Nanobody edits against a YdhG-like protein

The target was a YdhG-like domain-containing protein from Mucilaginibacter, possibly a single domain of it. The site spanned helices, strands and loops, mixing aromatic side chains with lysines and an arginine.

Target sequence: MSAKKVKFETVDEYISAFPQTIRETLEKVRHTIQKTAPDALETISYQIPAFTYGRVMLYFAAYKNHYSLTIPHPGKVLETFKDELSVYDISKSTIRFPIDHPFPFDLLASISRFRMEECREK

Starting nanobody: QVQLQESGGGLVQAGGSLRLSCAASGSIFDEFLWTWYRQAPGKQREWVATMISEYITLYASSVEGRFTLSRDNAKNTVYLQMNSLKPEDTAVYYCNLEGFGGDYWGQGTQVTVSS

Co-folded model of the target and the binder:
């Protein structure tokens, strides 16, 4: 093993570190973003999955009791989707989705489409 | 704002054990990365271990199997349990907390392992 700070090189590697039910949801999150933002590039940043288009479009990750979606500034995602997001715990630019509730894939698709357009416009 | 306080360093015989603590105060989120680094005199800072999440902890090869990272969420504290200590583990150990919009460091705690 390297003595260097270890980084996942791919989203596949990151997802494979989780239990099956979490892996299944993470793959669906990944797939939803890929379909709604096909020009975005998938990478690892801050040791978690990210999608980029000129700049970071979003990050997604899993934790013990929630999934996180982080939409870096600048942007208007949180403002634009305020009503749809009102039921989730949000701090700064991170939205937290409880693992014990169904993940809102249709909302994710809408957010991803909107955020992709933000990243195109600069 | 986040502030970090390391503790638990000291002098120990080779083969001994120490537990370092890194207590965080301020706005702490699960998305932050907890990392320990160490720096011996005249050497570059060396990565030791990172907790990405409760599911994923990474260790440098030089410490794997001897050091264990754990977390107490109620105290916002991360622990580095160091077993089977060797003289080459002698260093100042630094706690680092990294998140979106922040990169926070403690002041360090000295670990000295005598032969």
């Amino acid at each position: 093993m390297s003595a260097k700070k270890v980084k996942f090189e791919t989203v596949d590697e990151y997802i494979s570190a989780f239990p099956q039910t979490i892996r299944e949801t993470l793959e669906k999150v990944r797939h939803t973003i890929q379909k709604t933002a096909p020009d975005a590039l998938e990478t690892i940043s801050y040791q978690i999955p990210a999608f980029t288009y000129g700049r970071v479009m979003l990050y997604f990750a899993a934790y013990k009791n929630h999934y996180s979606l982080t939409i870096p500034h600048p942007g208007k995602v949180l403002e634009t989707f305020k009503d749809e997001l009102s039921v989730y715990d949000i701090s700064k630019s991170t939205i937290r989705f409880p693992i014990d509730h169904p993940f809102p894939f249709d909302l994710l698709a809408s957010i991803s489409r909107f955020r992709m357009e933000e990243c195109r416009e600069k | 704002q986040v502030q970090l306080q390391e503790s638990g360093g000291g002098l120990v015989q080779a083969g001994g054990s120490l537990r370092l603590s890194c207590a965080a105060s301020g706005s702490i989120f699960d998305e932050f990365l907890w990392t320990w680094y160490r720096q011996a005199p005249g050497k570059q800072r060396e990565w030791v271990a990172t907790m990405i999440s409760e599911y994923i902890t990474l260790y440098a090869s030089s410490v794997e199997g001897r050091f264990t990272l754990s977390r107490d969420n109620a105290k916002n504290t991360v622990y580095l349990q160091m077993n089977s200590l060797k003289p080459e583990d002698t260093a100042v150990y630094y706690c680092n907390l990294e998140g979106f919009g922040g990169d926070y460091w403690g002041q360090g705690t000295q670990v000295t392992v005598s032969s």

All structures and binding outcomes were computer predictions, not measurements. Numbering is sequential along each chain, not by an antibody scheme. Edited residues belong to the nanobody, and the residues they touch to the target. Each candidate was built on the current lead, initially the starting design, and its edits were kept only if it took the lead.

1. S53K+F100W changed Ser53 in CDR2, which touched target Tyr63, and Phe100 in CDR3, which rested on Tyr46, Tyr59 and Thr70. The interface was predicted to be far less stable. No reliable binding arrangement emerged. Lysine may have been repelled by target Lys64, or tryptophan may have been too bulky.

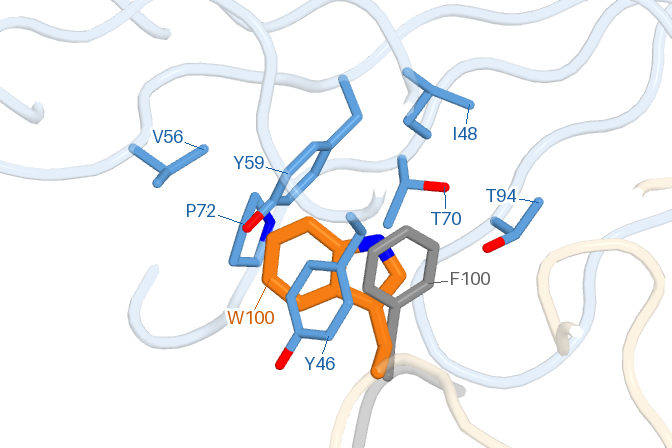
F100W overlaid on the earlier pose near target Tyr46, Tyr59 and Thr70, with the old side chain gray, the new orange and target residues blue. Dashes in these pictures mark polar contacts in a single prediction; the text goes by what most predictions agree on, which may be fewer bonds.

2. E31T+L33I altered CDR1. Glu31 lay against target Tyr63, Ser68 and Thr94, hydrogen-bonded to His66 and Ser68, and formed a salt bridge with Arg96; Leu33 touched Gln47. If tested, this candidate should fall far behind the current lead. It could not be placed confidently, perhaps because threonine lacks glutamate's reach and charge.

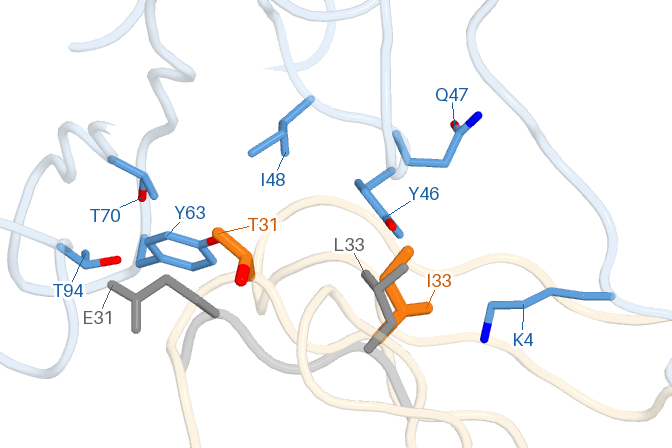
E31T+L33I near target Gln47, Tyr63 and Thr94.

3. S53D+Y55R replaced the serine beside target Tyr63 and a tyrosine lying on Phe18, Pro19, Ile22, Tyr63 and Lys64. The predicted effect was a large reduction in binding. The pose was uncertain; two new charges probably suited this largely nonpolar patch poorly.

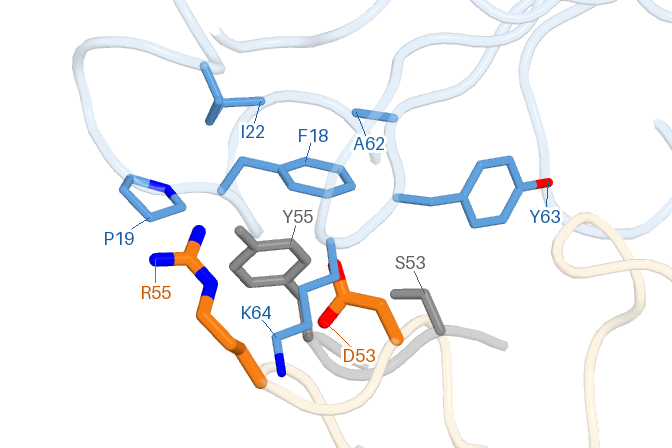
S53D+Y55R near target Phe18, Ile22, Tyr63 and Lys64.

4. I52W+S53N changed Ile52, which contacted target Phe8 and Gln47, and Ser53, next to Tyr63. The computed verdict was detrimental. Trp52 exchanged Phe8 for Tyr14, and Asn53 hydrogen-bonded to the Ala62 backbone. Nanobody Ile56 lost Tyr14 and Phe100 lost Tyr46 and Tyr59, suggesting that the large indole disturbed the fit.

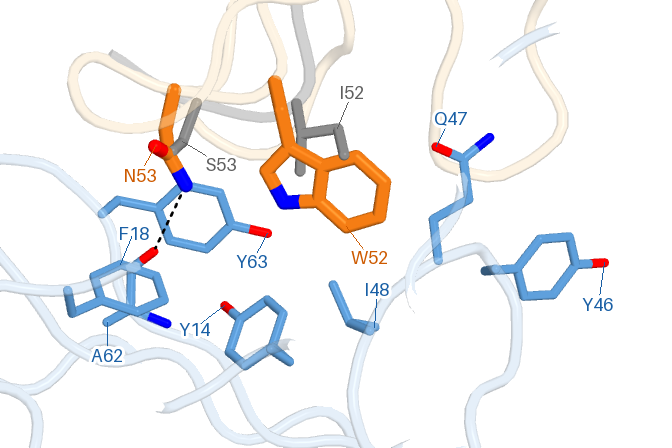
I52W+S53N near target Tyr14, Gln47, Ala62 and Tyr63.

5. S53L+G99W replaced Ser53, against target Tyr63, and Gly99, which grazed Tyr46. The modelled interface was less stable. Leu53 added Phe18 and Trp99 reached Lys92, but nanobody Tyr55 lost Pro19 and Ile56 lost Tyr14. The added bulk may have unsettled CDR2.

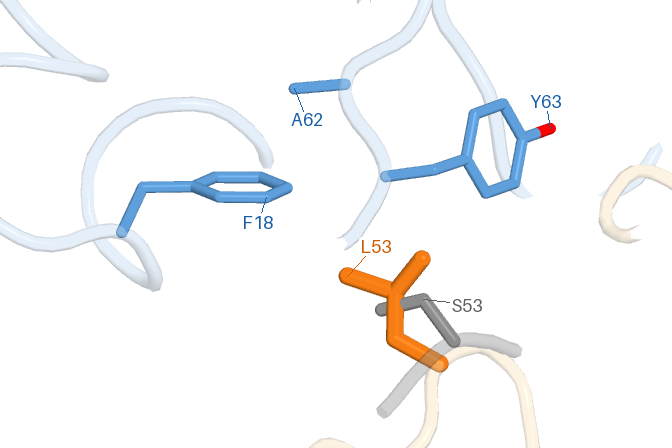
S53L near target Phe18, Ala62 and Tyr63.

6. E31W+Y55W substituted the glutamate paired with target Arg96 and the tyrosine covering Phe18, Pro19 and Ile22. This candidate would be expected to trail the current lead badly. No dependable pose was found. Tryptophan could not supply the salt bridge and may have crowded either site.

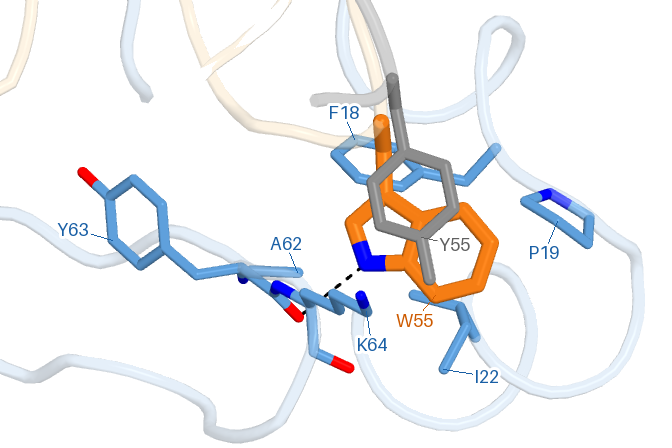
Y55W near target Phe18, Pro19, Ile22 and Tyr63.

7. D30N+L33I changed Asp30, against target Tyr63 and His66, and Leu33, against Gln47. The edits were predicted to reduce binding. Asn30 kept only His66, while Ile33 retained Gln47. Losing an acid near a basic surface may have mattered. Because L33I allowed a pose here, E31T became the likelier cause of candidate 2's result.

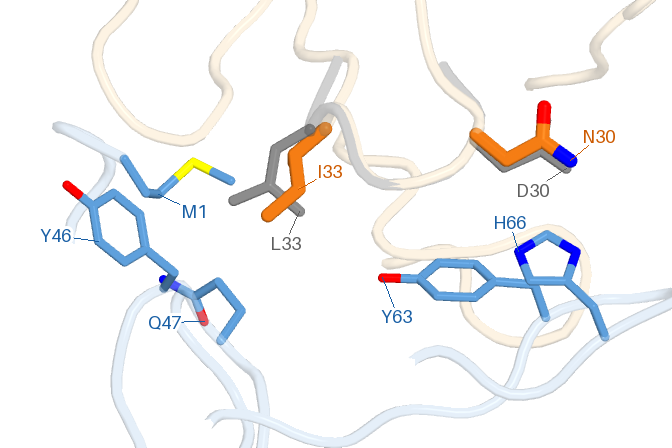
D30N+L33I near target Gln47, Tyr63 and His66.

8. F29Y+E98R replaced Phe29, which touched target Ser91, and Glu98, which touched Tyr46. The computed verdict was beneficial, and this became the current lead. Tyr29 lay against Lys92, Arg98 made no steady contact, and nanobody Phe100 left its three partners for Lys92. These contacts did not clearly explain the gain.

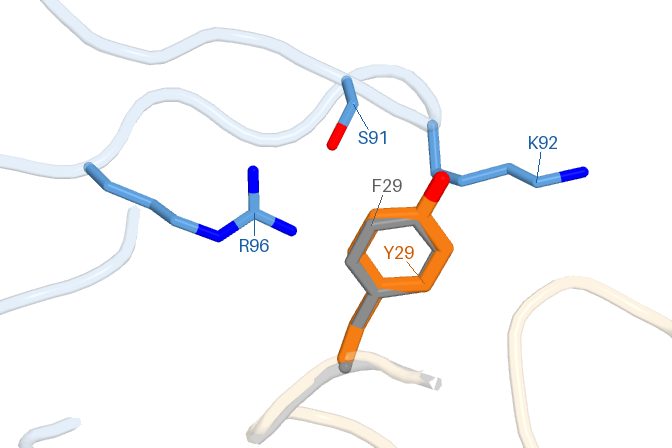
F29Y near target Ser91, Lys92 and Arg96.

9. E54W+I56D changed Glu54, beside target Lys64, and Ile56, nestled among Phe8, Tyr14, Ala17 and Phe18. The interface was predicted to be less stable. The nanobody shifted, with Trp54 on Tyr63 and Lys64, and Asp56 forming a salt bridge with Lys7. That ion pair probably did not repay the lost hydrophobic packing.

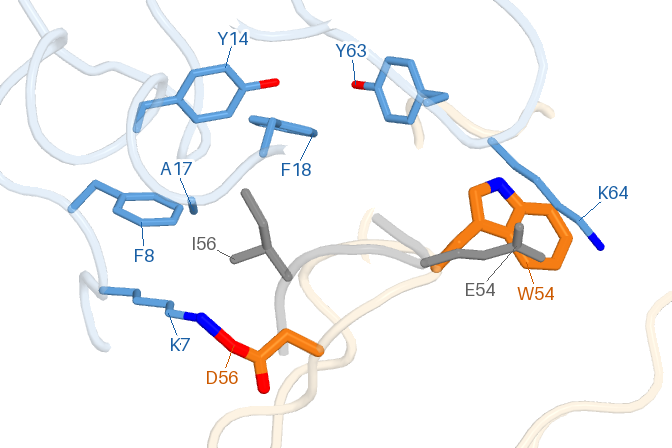
E54W+I56D near target Lys7, Phe8, Tyr14, Phe18 and Lys64.

10. S53N+G102D replaced Ser53, touching target Tyr63, and Gly102, which had no regular partner. In a test, this candidate should come out ahead, and it became the current lead. Asn53 touched Phe18 and Tyr63, Asp102 formed a salt bridge with Lys92, and nanobody Phe100 returned to Tyr46, Tyr59 and Thr70. Charge pairing and restored packing plausibly both helped.

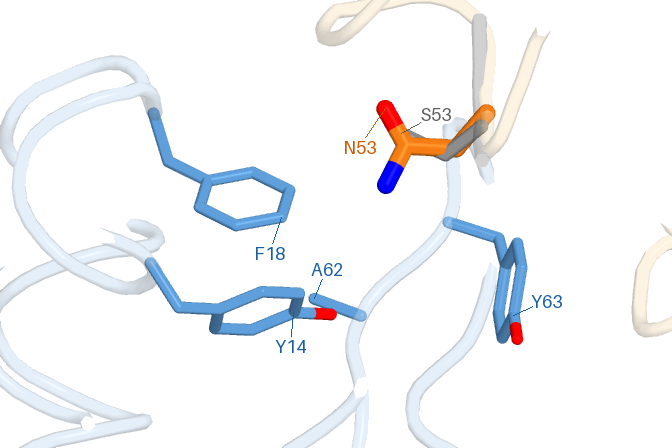
S53N near target Phe18, Ala62 and Tyr63.

11. T57Q+R98Y changed Thr57, which lacked steady contacts, and Arg98, which brushed target Tyr46. Predicted binding was essentially unchanged, so the current lead stood. Gln57 found no partner. Tyr98 packed against and hydrogen-bonded to Tyr46, but nanobody Phe100 again moved to Lys92, perhaps cancelling the benefit.

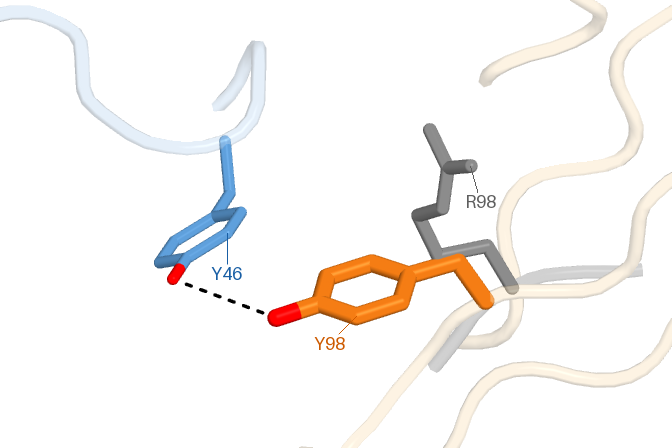
R98Y near target Tyr46.

12. Y29S+D102G replaced the tyrosine on target Ser91 and Lys92 and the aspartate paired with Lys92. The modelled verdict was detrimental. Ser29 only skimmed Arg96, Gly102 had no partner, and nanobody Glu31 lost Ser68. Releasing Lys92 from both residues was a likely cause.

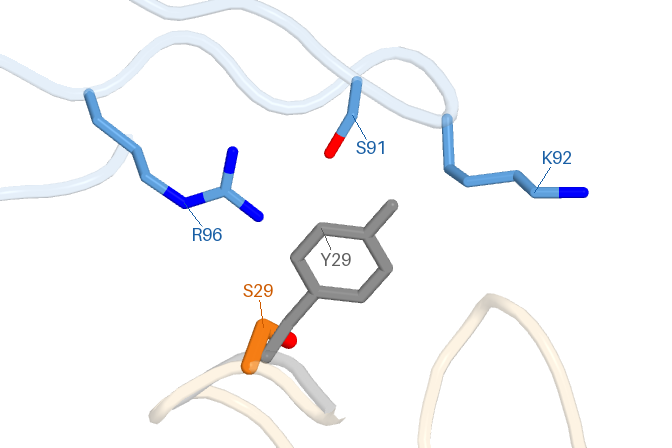
Y29S near target Ser91, Lys92 and Arg96.

13. N53L+T57Y changed Asn53, against target Phe18 and Tyr63, and the unengaged Thr57. The computed interface was much less stable. Leu53 kept both partners and Tyr57 gained none, but the pose moved: nanobody Tyr55 lost Ile22, and Ile56 lost Tyr14. As in candidate 5, leucine may have displaced its neighbours.

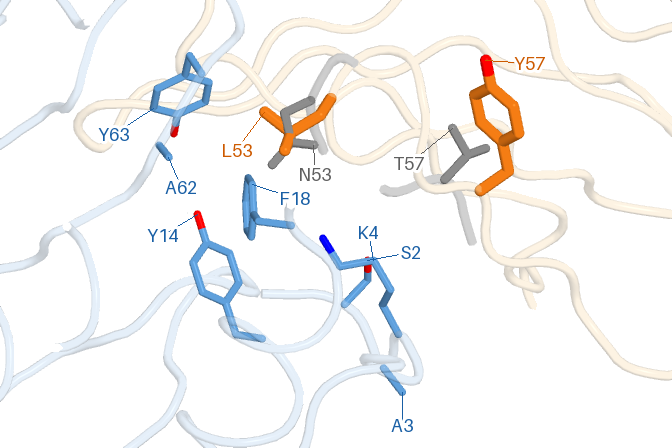
N53L+T57Y near target Lys4, Phe18 and Tyr63.

14. Y29F+E31A replaced Tyr29, on target Ser91 and Lys92, and Glu31, bonded to His66, Ser68 and Arg96. If tested, this candidate should finish well behind the current lead. In a shifted pose, Phe29 kept Lys92, while Ala31 touched Ile48 and hydrogen-bonded to Tyr63 through its backbone. Losing the glutamate's polar network probably dominated.

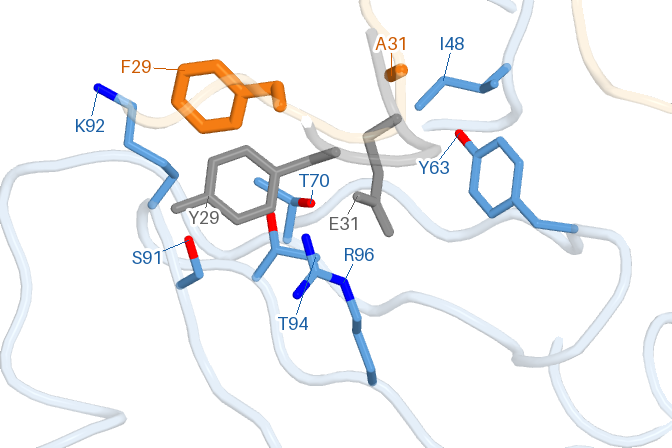
Y29F+E31A near target Ile48, Tyr63, Lys92 and Arg96.

15. N53F+D102F changed the asparagine beside target Phe18 and Tyr63 and the aspartate bridging to Lys92. The prediction was sharply reduced binding. No trustworthy pose remained; crowding at position 53, the missing salt bridge or both could have been responsible.

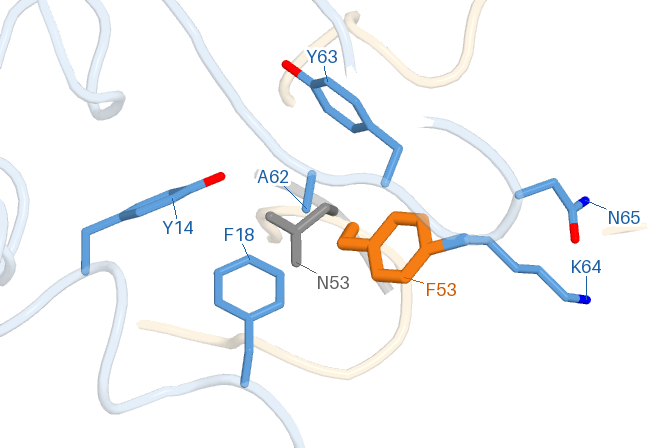
N53F near target Phe18, Tyr63 and Lys64.

16. I52V+T57K replaced Ile52, touching target Phe8 and Gln47, and Thr57, which had no steady partner. The computed verdict was beneficial, making this the current lead. Val52 kept only Gln47, and Lys57 made no lasting contact. The contacts offered no explanation for the improvement.

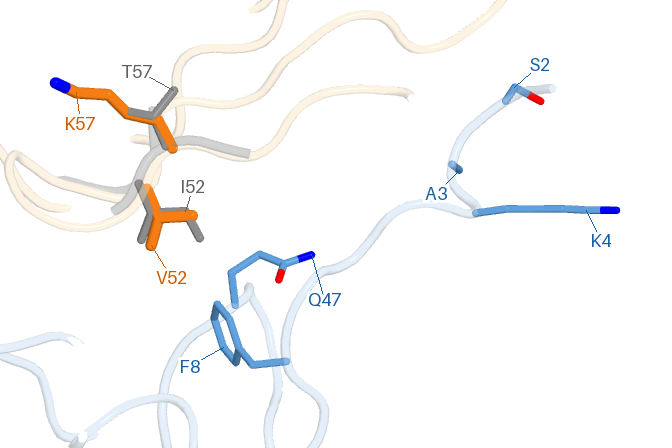
I52V+T57K near target Lys4, Phe8 and Gln47.

17. V52Y+N53G changed Val52, on target Gln47, and Asn53, on Phe18 and Tyr63. The interface was predicted to be far less stable. Tyr52 hydrogen-bonded to Gln47, but Gly53 scarcely reached Tyr63, and nanobody Tyr29 lost Ser91 and Arg96. A ring at 52 may again have fitted poorly, while glycine gave up packing.

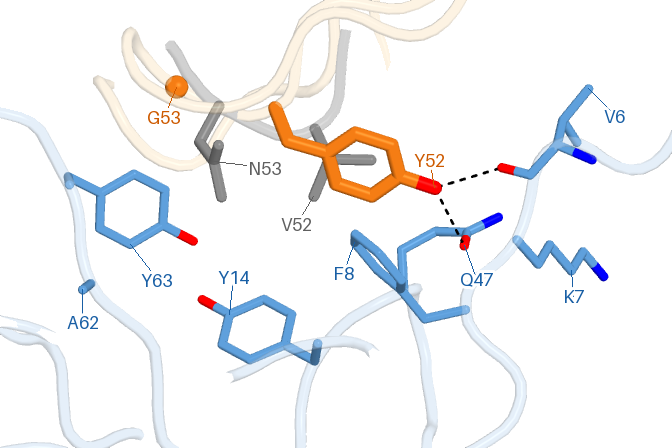
V52Y+N53G near target Phe8, Gln47 and Tyr63.

18. E31G+D102N replaced the acids paired with target Arg96 and Lys92, respectively. This candidate would be expected to rank far below the current lead. Its placement was unreliable, plausibly because neither new residue could form a salt bridge.

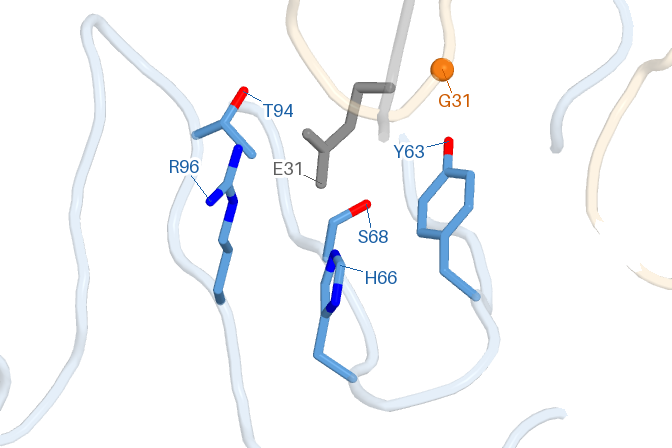
E31G near target His66, Ser68 and Arg96.

19. Y29S+F100T changed Tyr29, by then against target Ser91, Lys92 and Arg96, and Phe100, on Tyr46, Tyr59 and Thr70. Predicted binding fell steeply. Ser29 made only glancing contact with Arg96, and Thr100 kept the two tyrosines but lost Thr70. The small side chains probably covered too little surface.

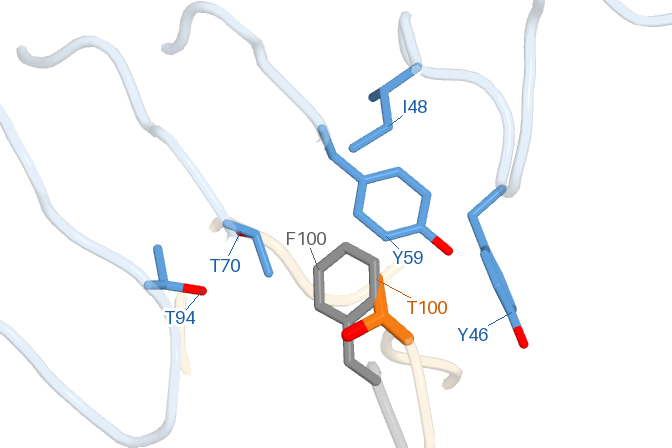
F100T near target Tyr46, Tyr59 and Thr70.

Candidate 16 was the best overall. It carried F29Y+I52V+S53N+T57K+E98R+G102D and was predicted to bind far better than the starting design, with a confidently modelled interface.

Final nanobody: QVQLQESGGGLVQAGGSLRLSCAASGSIYDEFLWTWYRQAPGKQREWVATMVNEYIKLYASSVEGRFTLSRDNAKNTVYLQMNSLKPEDTAVYYCNLRGFGDDYWGQGTQVTVSS

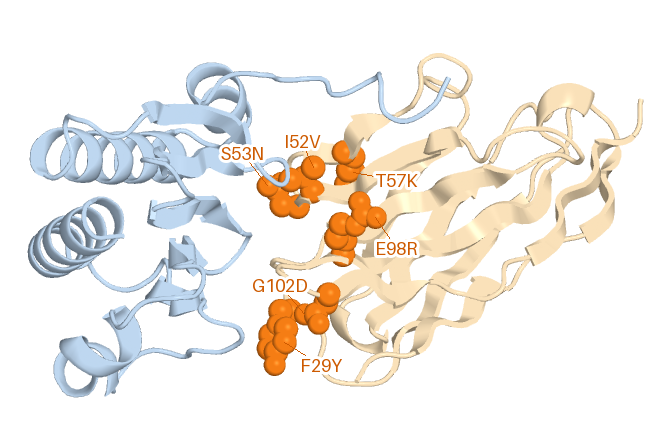
The final complex, with the target pale blue, the nanobody pale orange and side chains differing from the start as orange spheres.

Because edits came in pairs, preferences at single positions remained inferences. The predictions favored acids facing the target's basic residues: Glu31 for Arg96, with hydrogen bonds to His66 and Ser68, and Asp102 for Lys92. Every candidate replacing Glu31 was predicted to be far worse. They also favored aromatic or hydrophobic packing from Tyr29 on target Ser91, Lys92 and Arg96; Tyr55 on Phe18, Pro19 and Ile22; Ile56 among Phe8, Tyr14, Ala17 and Phe18; and Phe100 on Tyr46, Tyr59 and Thr70.

Modest side chains suited nanobody positions 52 and 53, with valine and asparagine in the best design. The predictions argued against rings at either position, leucine or a charge at 53, charges at 55 or 56, and shrinking Tyr29 or Phe100.